Q: The target is the control of competence regulator ComK (YlbF/YmcA-like) from Cuneatibacter caecimuris, possibly just one domain of it: MFSTLKEKLDFEYSNFYMLQMLSPKACIYRSAAEIDAKRRITRKLSTYHITSEDERKLLKLENLLDIIYDHLVDVEDFSDAMIINAAMDLISEVKDGK

The starting design is an 88-residue minibinder: SNMEEEAKEMAKVVAEKVGSKKLGEELLKVMKEDKVLMMAFVQKFKIIEKMGEVTKEKVIIMLEFLLIPAKNKKEKDVLEKMIEKAEN

Predicted structure:
């Protein structure tokens, strides 16, 4: 459905953010770190140059934003390099023909 | 497709909450020509549905979020008219 990683991540982040906006205010305070983390993941991966092959592999993954976030959730130092490494790990796990 | 059938049923509910069958039909028409917008609509409606009752207030918020993926003036105009109708 999506032709670019940016389109996919924007779509997934929009769904996540709308859910936060519909949630009670107490829930949104607990979600502030997740909101910021997912925004940073979306922005970084939307601008990072990857091959068309690697992009195609990431486009196949359902809930890509959640998967990347879960890969990083316990990381004490949340950095751009960690975001890129998580994406590359996922690419290496995607089987051919999937 | 299954997504198009889902969008059709969901658009009827949105039309009811907005108070305009005509605007619901216009929304479905633009979504049939833009599958990214249609997917955004279907998935966001499912989010609202999983949270419980589909209310007019939640529908308004969903319509505001659909302005982001909307690609052209025709799509944005339909969404904005629906929001304005629902708020009045």
């Amino acid at each position: 459905m999506f032709s670019t990683l940016k389109e996919k991540l924007d779509f997934e982040y929009s769904n996540f953010y709308m859910l936060q906006m519909l949630s009670p205010k107490a829930c949104i305070y607990r979600s502030a770190a997740e909101i910021d983390a997912k925004r940073r993941i979306t922005r970084k991966l939307s601008t990072y140059h990857i091959t068309s092959e690697d992009e195609r592999k990431l486009l196949k993954l359902e809930n890509l934003l959640d998967i990347i976030y879960d890969h990083l959730v316990d990381v004490e130092d949340f950095s751009d390099a960690m975001i890129i490494n998580a994406a590359m790990d996922l690419i290496s796990e995607v089987k051919d023909g999937k | 497709s299954n997504m198009e059938e889902e969008a059709k049923e969901m658009a009827k509910v949105v039309a009811e909450k907005v108070g305009s069958k005509k605007l619901g039909e216009e929304l479905l028409k633009v979504m049939k020509e833009d599958k990214v917008l249609m997917m955004a609509f279907v998935q966001k409606f499912k989010i609202i549905e999983k949270m419980g009752e589909v209310t007019k207030e939640k529908v308004i918020i969903m319509l505001e979020f659909l302005l982001i993926p909307a690609k052209n003036k025709k799509e944005k105009d339909v969404l904005e008219k629906m929001i304005e109708k629902a708020e009045n």

Where do they meet?

A: The binder's third and fourth helices lie against the target's Met1, Phe2 and a helical stretch from Glu7 to Leu22. There, polar Ser14 and Asn15 sit among hydrophobic Phe11, Tyr17, Met18, Leu19 and Met21. All structures and outcomes here are computed from modelled interfaces, not measured. Each trial alters the template, meaning the best design so far.

Q: The first trial gives the binder isoleucine in place of Val36, leucine in place of Lys44, lysine in place of Ile47 and proline in place of Lys58. What do the originals touch?

A: Val36 grazes the target's Met1 and Phe2. Lys44 hydrogen-bonds to Ser14 and Asn15 and rests on Met18, Ile47 meets Asn15, Met18 and Leu19, and Lys58 meets Leu22. Predicted affinity decreases sharply, and no reliable pose emerges. Lost hydrogen bonds, a charge among hydrophobic residues or proline in a helix could each be responsible.

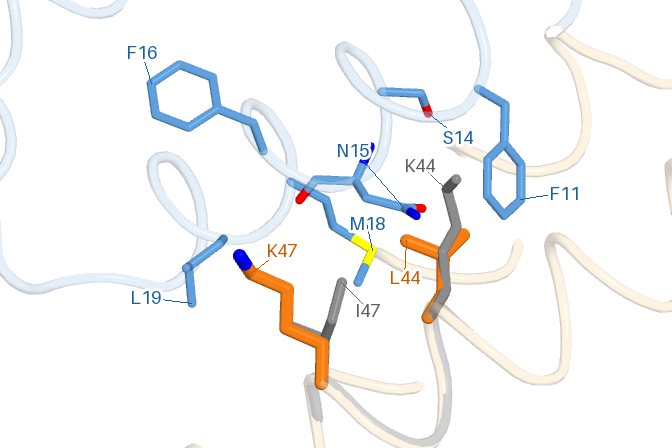
Leucine in place of Lys44 and lysine in place of Ile47, overlaid on the template's pose near Ser14, Asn15, Met18 and Leu19, with old side chains gray, new ones orange and target residues blue. Each close-up shows one of several predicted models, with close polar atoms joined by dashes; the discussion ignores those that don't recur across predictions.

Q: What about tryptophan in place of Lys44, with tyrosine in place of Phe65, which lies against the target's Tyr17, Met18 and Met21?

A: The pair is expected to hurt badly, leaving the binder's placement uncertain. Both add bulk, so crowding is plausible.

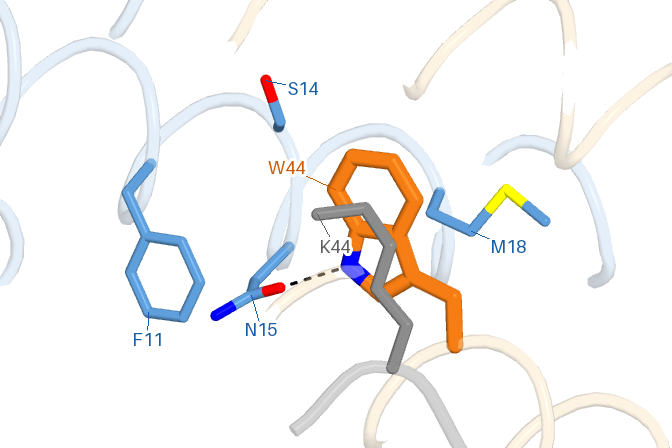
Tryptophan in place of Lys44, with the target's Ser14, Asn15 and Met18.

Q: Next come alanine in place of Val36, tyrosine in place of Lys44, serine in place of Phe65, and leucine in place of Met62, which touches the target's Met18.

A: Predicted affinity holds about level. Tyr44 hydrogen-bonds to the target's Ser14 and the backbone of Phe11 and Asn15. Ser65 keeps only Met18, Leu62 scarcely reaches it, and Ala36 brushes Glu7. Gains and losses may cancel, and the template stays.

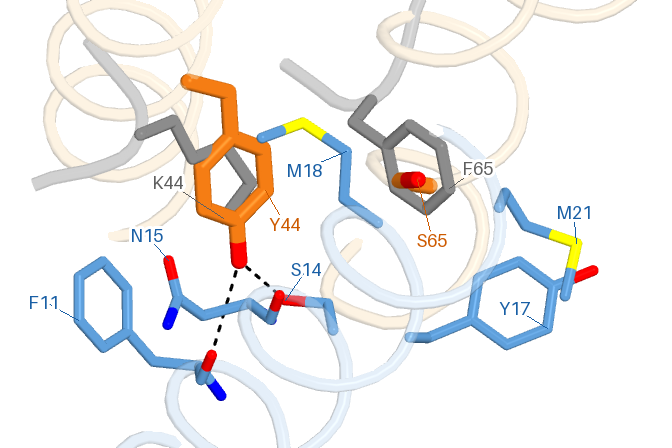
Tyrosine in place of Lys44 and serine in place of Phe65, near the target's Ser14, Asn15 and Met18.

Q: And isoleucine in place of Lys44, with glutamate in place of Met51, which covers the target's Leu19 and Leu22?

A: A steep decrease in affinity is predicted, with no dependable pose. Isoleucine's side chain cannot hydrogen-bond and glutamate brings charge to two leucines, so either could be the cause.

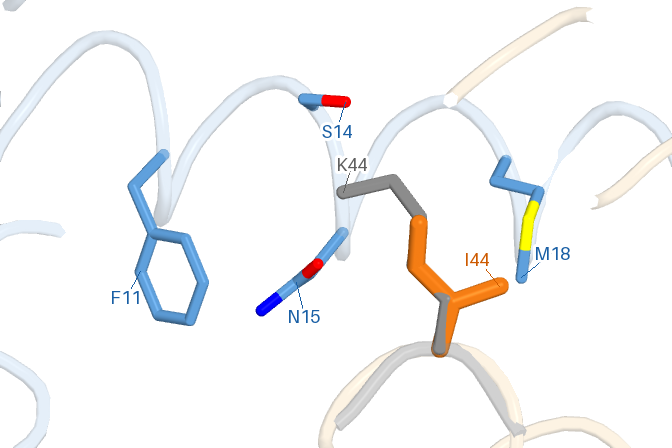
Isoleucine in place of Lys44, overlaid on the template's pose by the target's Ser14 and Asn15.

Q: The binder's Ile61, in the fourth helix, touches the target's Leu22. What does threonine in its place do?

A: It is expected to help, and Thr61 joins the template. It still touches Leu22, so the contacts don't explain the gain. A smaller branched side chain may simply fit more easily.

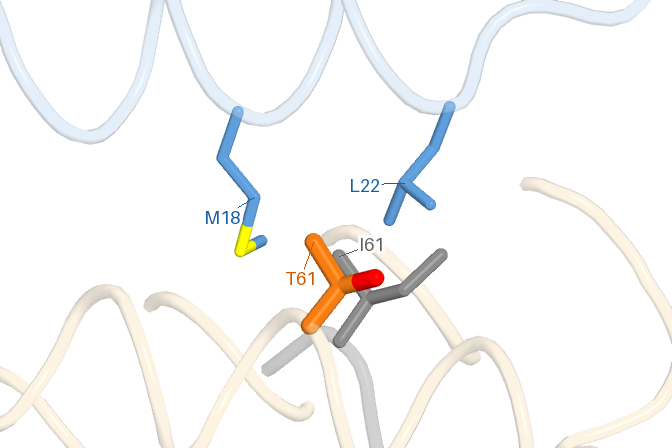
Threonine in place of Ile61, beside the target's Met18 and Leu22.

Q: Now take threonine in place of Lys44 and valine in place of Met62, both neighbours of the target's Met18.

A: Predicted affinity decreases greatly, and the pose becomes unreliable. These short side chains may fall short of the target. Threonine can hydrogen-bond, but only within its reach.

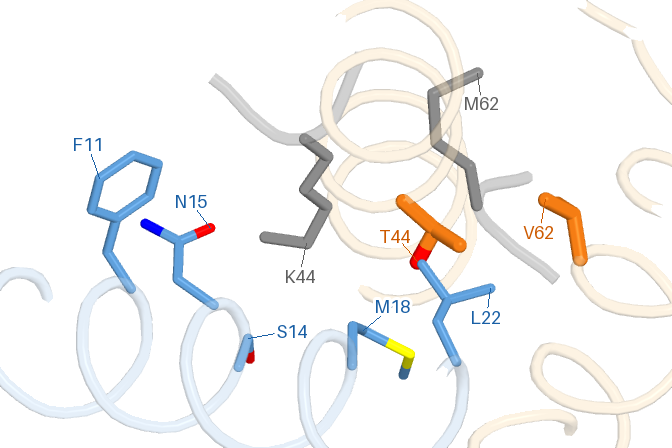
Threonine in place of Lys44 and valine in place of Met62, around the target's Ser14, Asn15 and Met18.

Q: How about histidine alone in place of Lys44, the partner of the target's Ser14 and Asn15?

A: That is expected to hurt. His44 keeps both hydrogen bonds, and the binder's Ile68 gains contact with the target's Asp10 and Ser14, but the binder's Met51 and Lys58 lose Leu19 and Leu22, respectively. The ring may shift the binder, so those bonds alone seem insufficient.

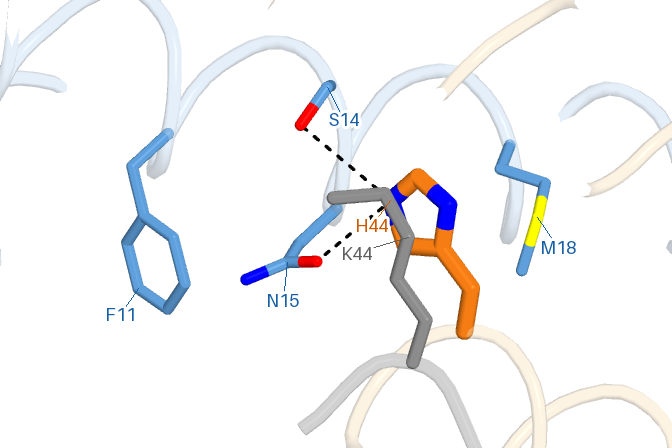
Histidine in place of Lys44, facing the target's Ser14, Asn15 and Met18.

Q: The template's Phe65 touches the target's Tyr17 and Met18. What happens with leucine in its place?

A: Predicted affinity decreases drastically, and no trustworthy pose remains. Leucine is also hydrophobic, so shape may be the issue: a forked side chain packs differently from a flat ring.

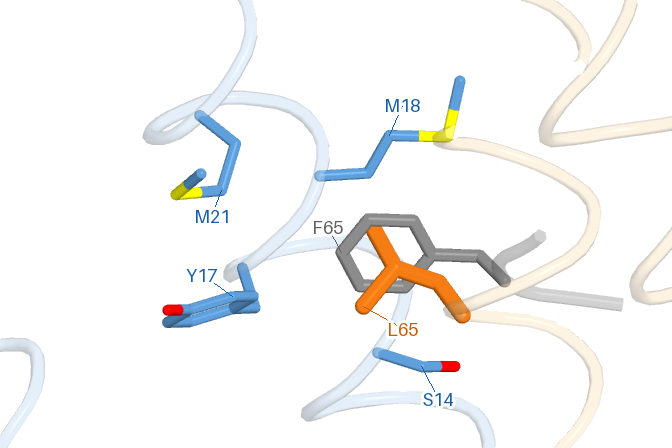
Leucine in place of Phe65, near the target's Tyr17, Met18 and Met21.

Q: Suppose we have aspartate in place of Met51, which meets the target's Leu19 and Leu22, and isoleucine back in place of Thr61, which meets Leu22.

A: Together they are expected to hurt. Both still touch Leu22, but Asp51 misses Leu19. Undoing the helpful threonine could account for the decrease, so aspartate's share is unclear.

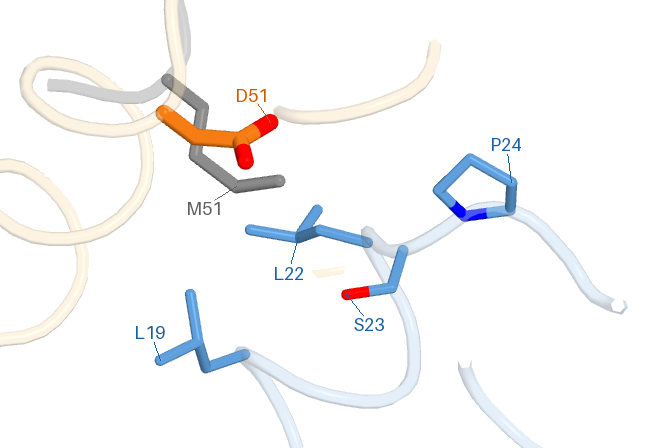
Aspartate in place of Met51, by the target's Leu19 and Leu22.

Q: The binder's Met39 touches the target's Met1, Phe2 and Phe11. What about phenylalanine in place of both Met39 and Met51, methionine in place of Lys44 and leucine in place of Met62?

A: A large decrease in affinity is predicted, without a credible pose. Methionine matches lysine's reach fairly well but lacks its hydrogen-bond donor. The other replacements could matter as much.

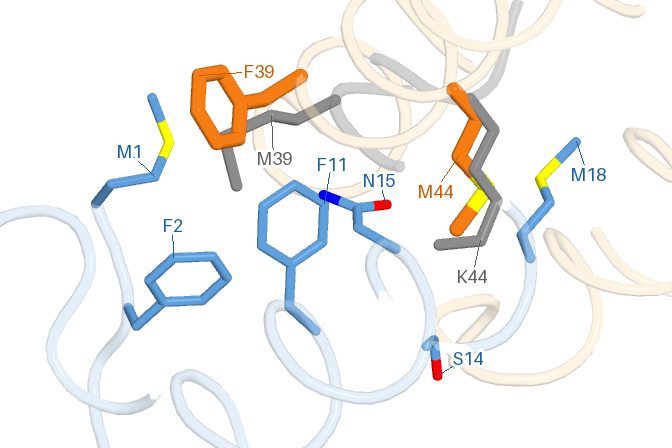
Methionine in place of Lys44 and phenylalanine in place of Met39, with the target's Phe2, Phe11, Ser14 and Asn15.

Q: Another trial has valine in place of both Met39 and Lys58, serine in place of Met51 and tryptophan in place of Phe65.

A: The originals span the site, from the target's Met1 to Leu22. Replacing them is expected to hurt severely, and the binder cannot be placed with confidence. Shrinking both ends while enlarging the middle may spoil the fit.

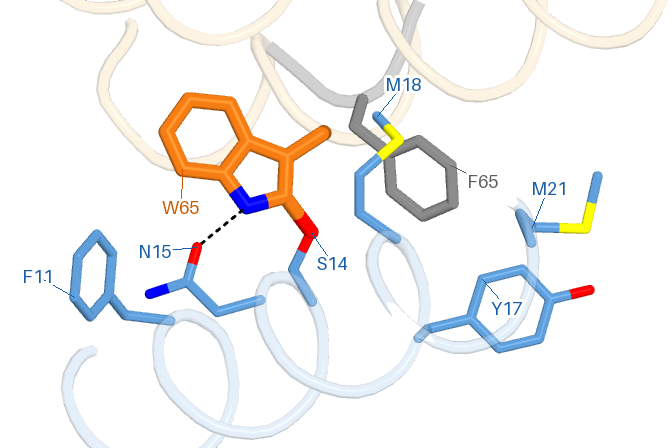
Tryptophan in place of Phe65, near the target's Ser14, Tyr17 and Met18.

Q: What of glutamate in place of Lys32, which has no steady target contact, and alanine in place of Phe65, against the target's Tyr17 and Met18?

A: Predicted affinity increases, and both enter the template. Ala65 touches only Met18, and Glu32 still has no lasting partner. The binder's Val36 now packs against Phe2, its Gln43 hydrogen-bonds to Asn15 and its Thr61 reaches Met21, though contacts with Leu19 are lost. A tiny side chain may let the helix settle differently, which leucine might be too large to allow. Glu32's charge could also contribute.

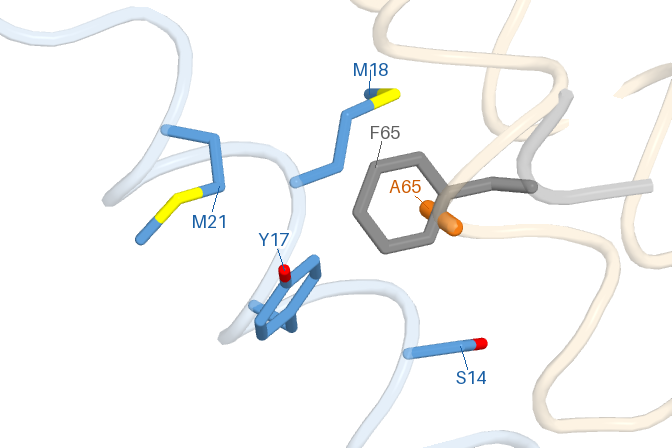
Alanine in place of Phe65, beside the target's Ser14, Tyr17 and Met18.

Q: The binder's Ile47 now touches just the target's Met18. Does valine in its place matter?

A: Predicted affinity hardly moves, so the template stands. Val47 keeps Met18, although the binder's Gln43 loses its bond to Asn15. Isoleucine's extra carbon seems dispensable.

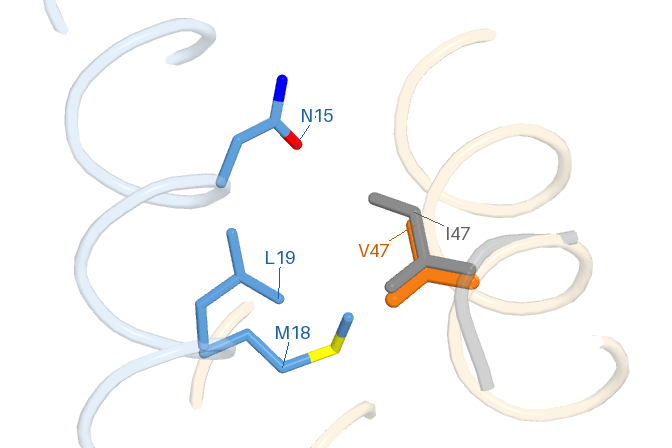
Valine in place of Ile47, near the target's Asn15, Met18 and Leu19.

Q: And asparagine in place of Met62, also against the target's Met18?

A: It is expected to hurt greatly, with no convincing pose. A short polar amide is probably a poor partner for that methionine, and it also favors helices less.

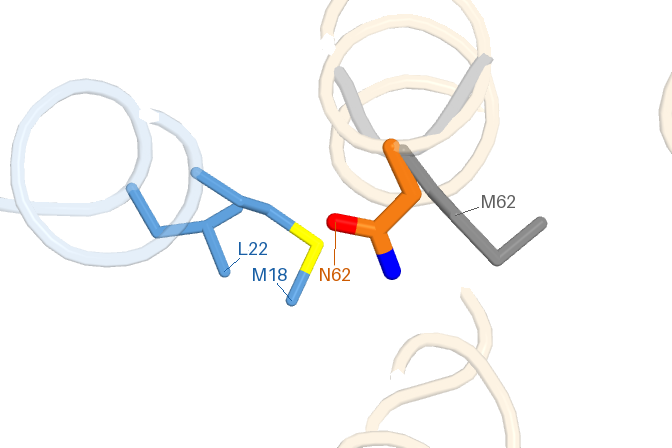
Asparagine in place of Met62, overlaid on the template's pose by the target's Met18 and Leu22.

Q: Consider glutamine in place of Lys44, bonded to the target's Ser14 and Asn15, and lysine in place of Met51, now touching only Leu22.

A: Little change in affinity is predicted, and neither is carried forward from this trial. Gln44 keeps both hydrogen bonds, suggesting that a positive charge is unnecessary there. Lys51 meets Leu22, probably through its long carbon chain. The backbone of the binder's Ala65 gains a bond to Ser14, while its Met62 loses Met18.

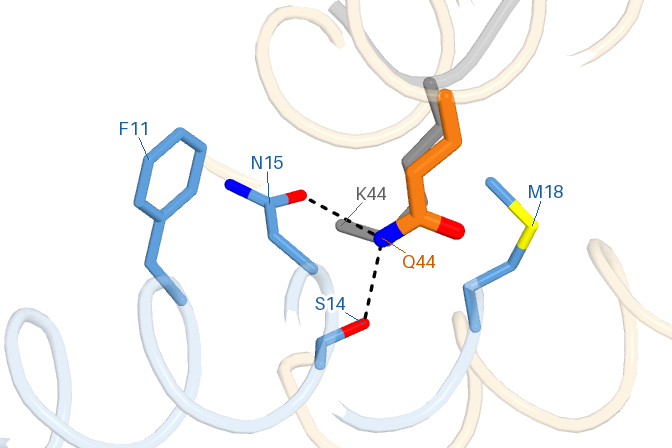
Glutamine in place of Lys44, facing the target's Ser14 and Asn15.

Q: What about tryptophan in place of Gln43 and tyrosine in place of Ile68?

A: Gln43 touches the target's Phe11 and bonds to Asn15, while Ile68 nestles among Asp10, Tyr13, Ser14 and Tyr17. Predicted affinity decreases sharply. Trp43 retains only Phe11, and Tyr68 only the two tyrosines. The rings may be too bulky to keep the closer fit.

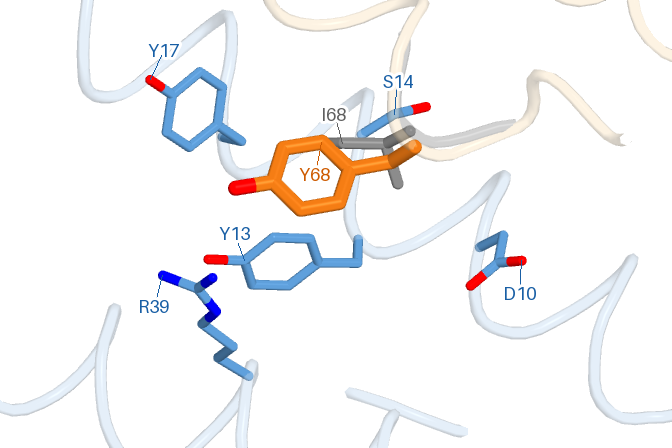
Tyrosine in place of Ile68, with the target's Asp10, Tyr13, Ser14 and Tyr17.

Q: How does proline fare in place of Ala65, next to the target's Met18?

A: It is expected to hurt heavily, and the pose is in doubt. Though compact, proline lacks the backbone NH that a helix uses, so it probably distorts the fourth helix.

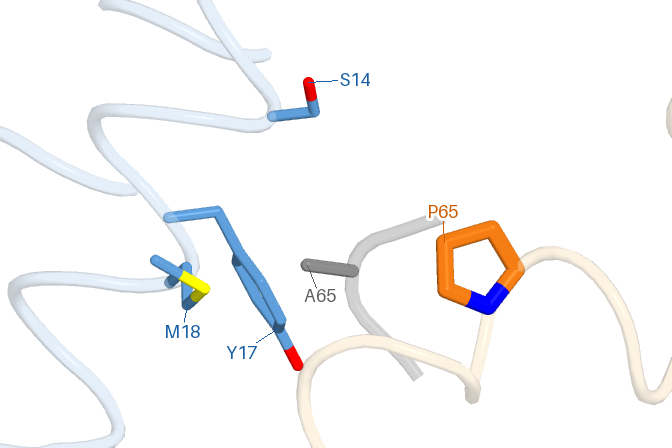
Proline in place of Ala65, overlaid on the template's pose near the target's Ser14, Tyr17 and Met18.

Q: Now combine glutamine in place of Lys44, valine in place of Ile47, lysine in place of Met51 and phenylalanine in place of Met62.

A: Lys44 bonds to the target's Ser14 and Asn15, Met51 touches Leu22, and all but Met51 meet Met18. The set is expected to help and becomes the template. Gln44 bonds to Ser14, Val47 reaches Met18 and Leu19, Lys51 keeps Leu22, and Phe62 lies against Met18. The binder's Ala65 gains the backbone bond to Ser14, while neither Gln43 nor Gln44 bonds to Asn15. The first three replacements were about neutral in earlier trials, which points toward Phe62, but it may depend on them.

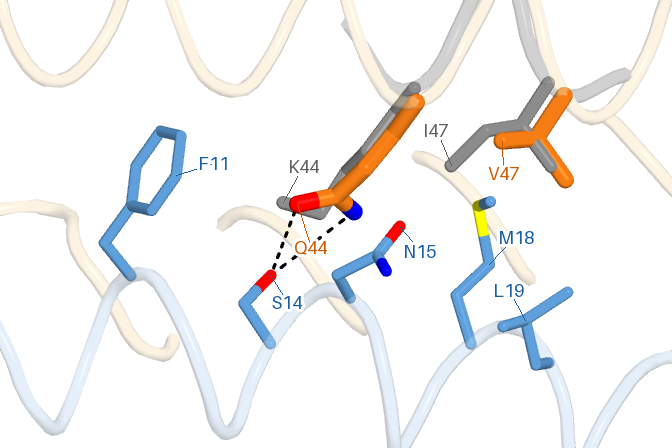
Glutamine in place of Lys44 and valine in place of Ile47, with the target's Ser14, Asn15, Met18 and Leu19.

Q: The binder's Lys71, in a loop, packs against the target's Glu7 and forms a salt bridge with it. What about arginine in its place?

A: Predicted affinity decreases, so lysine stays. Arg71 keeps the salt bridge but loses the packing, suggesting that fit matters alongside charge.

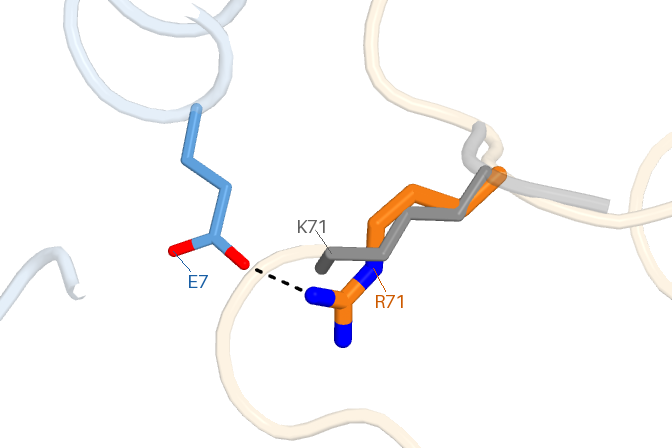
Arginine in place of Lys71, opposite the target's Glu7.

Q: Which design is best overall?

A: The template carrying Glu32, Gln44, Val47, Lys51, Thr61, Phe62 and Ala65. Its interface is confidently modelled, and its predicted affinity is far above the starting design's: SNMEEEAKEMAKVVAEKVGSKKLGEELLKVMEEDKVLMMAFVQQFKVIEKKGEVTKEKVITFLEALLIPAKNKKEKDVLEKMIEKAEN

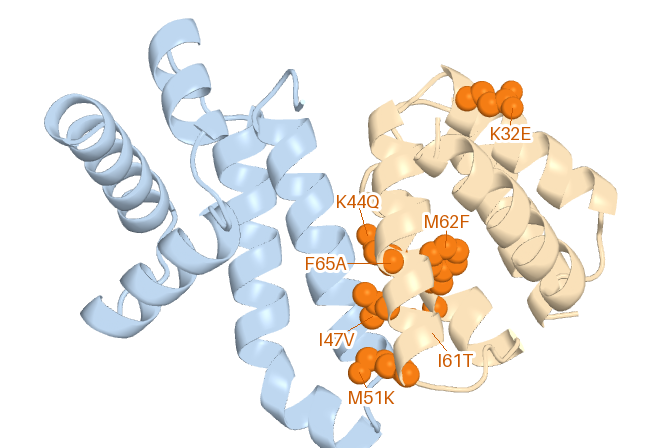
The final complex, with the target pale blue, the binder pale orange and side chains that differ from the start as orange spheres.

Q: What does this target want from a binder?

A: The predictions favor nonpolar cover for the target's Met18, supplied by the binder's Val47, Ile48, Phe62 and Ala65. Binder position 44 suits a long, flexible side chain that hydrogen-bonds to Ser14, such as glutamine or lysine. Threonine is favored at 61, beside the target's Met21 and Leu22, and alanine at 65, though it arrives together with Glu32.

Around that centre, the binder's Met39, Ala40 and Gln43 cover the target's Phe11, Lys51 and Lys58 flank Leu22, Ile68 fits between Tyr13 and Tyr17, and Lys71 pairs with Glu7.

The predictions disfavor histidine at binder position 44, asparagine at 62, leucine or proline at 65 and arginine at 71. Purely hydrophobic or short side chains at 44, acids at 51 and large rings at 43 and 68 also look risky, although that evidence comes only from combined replacements.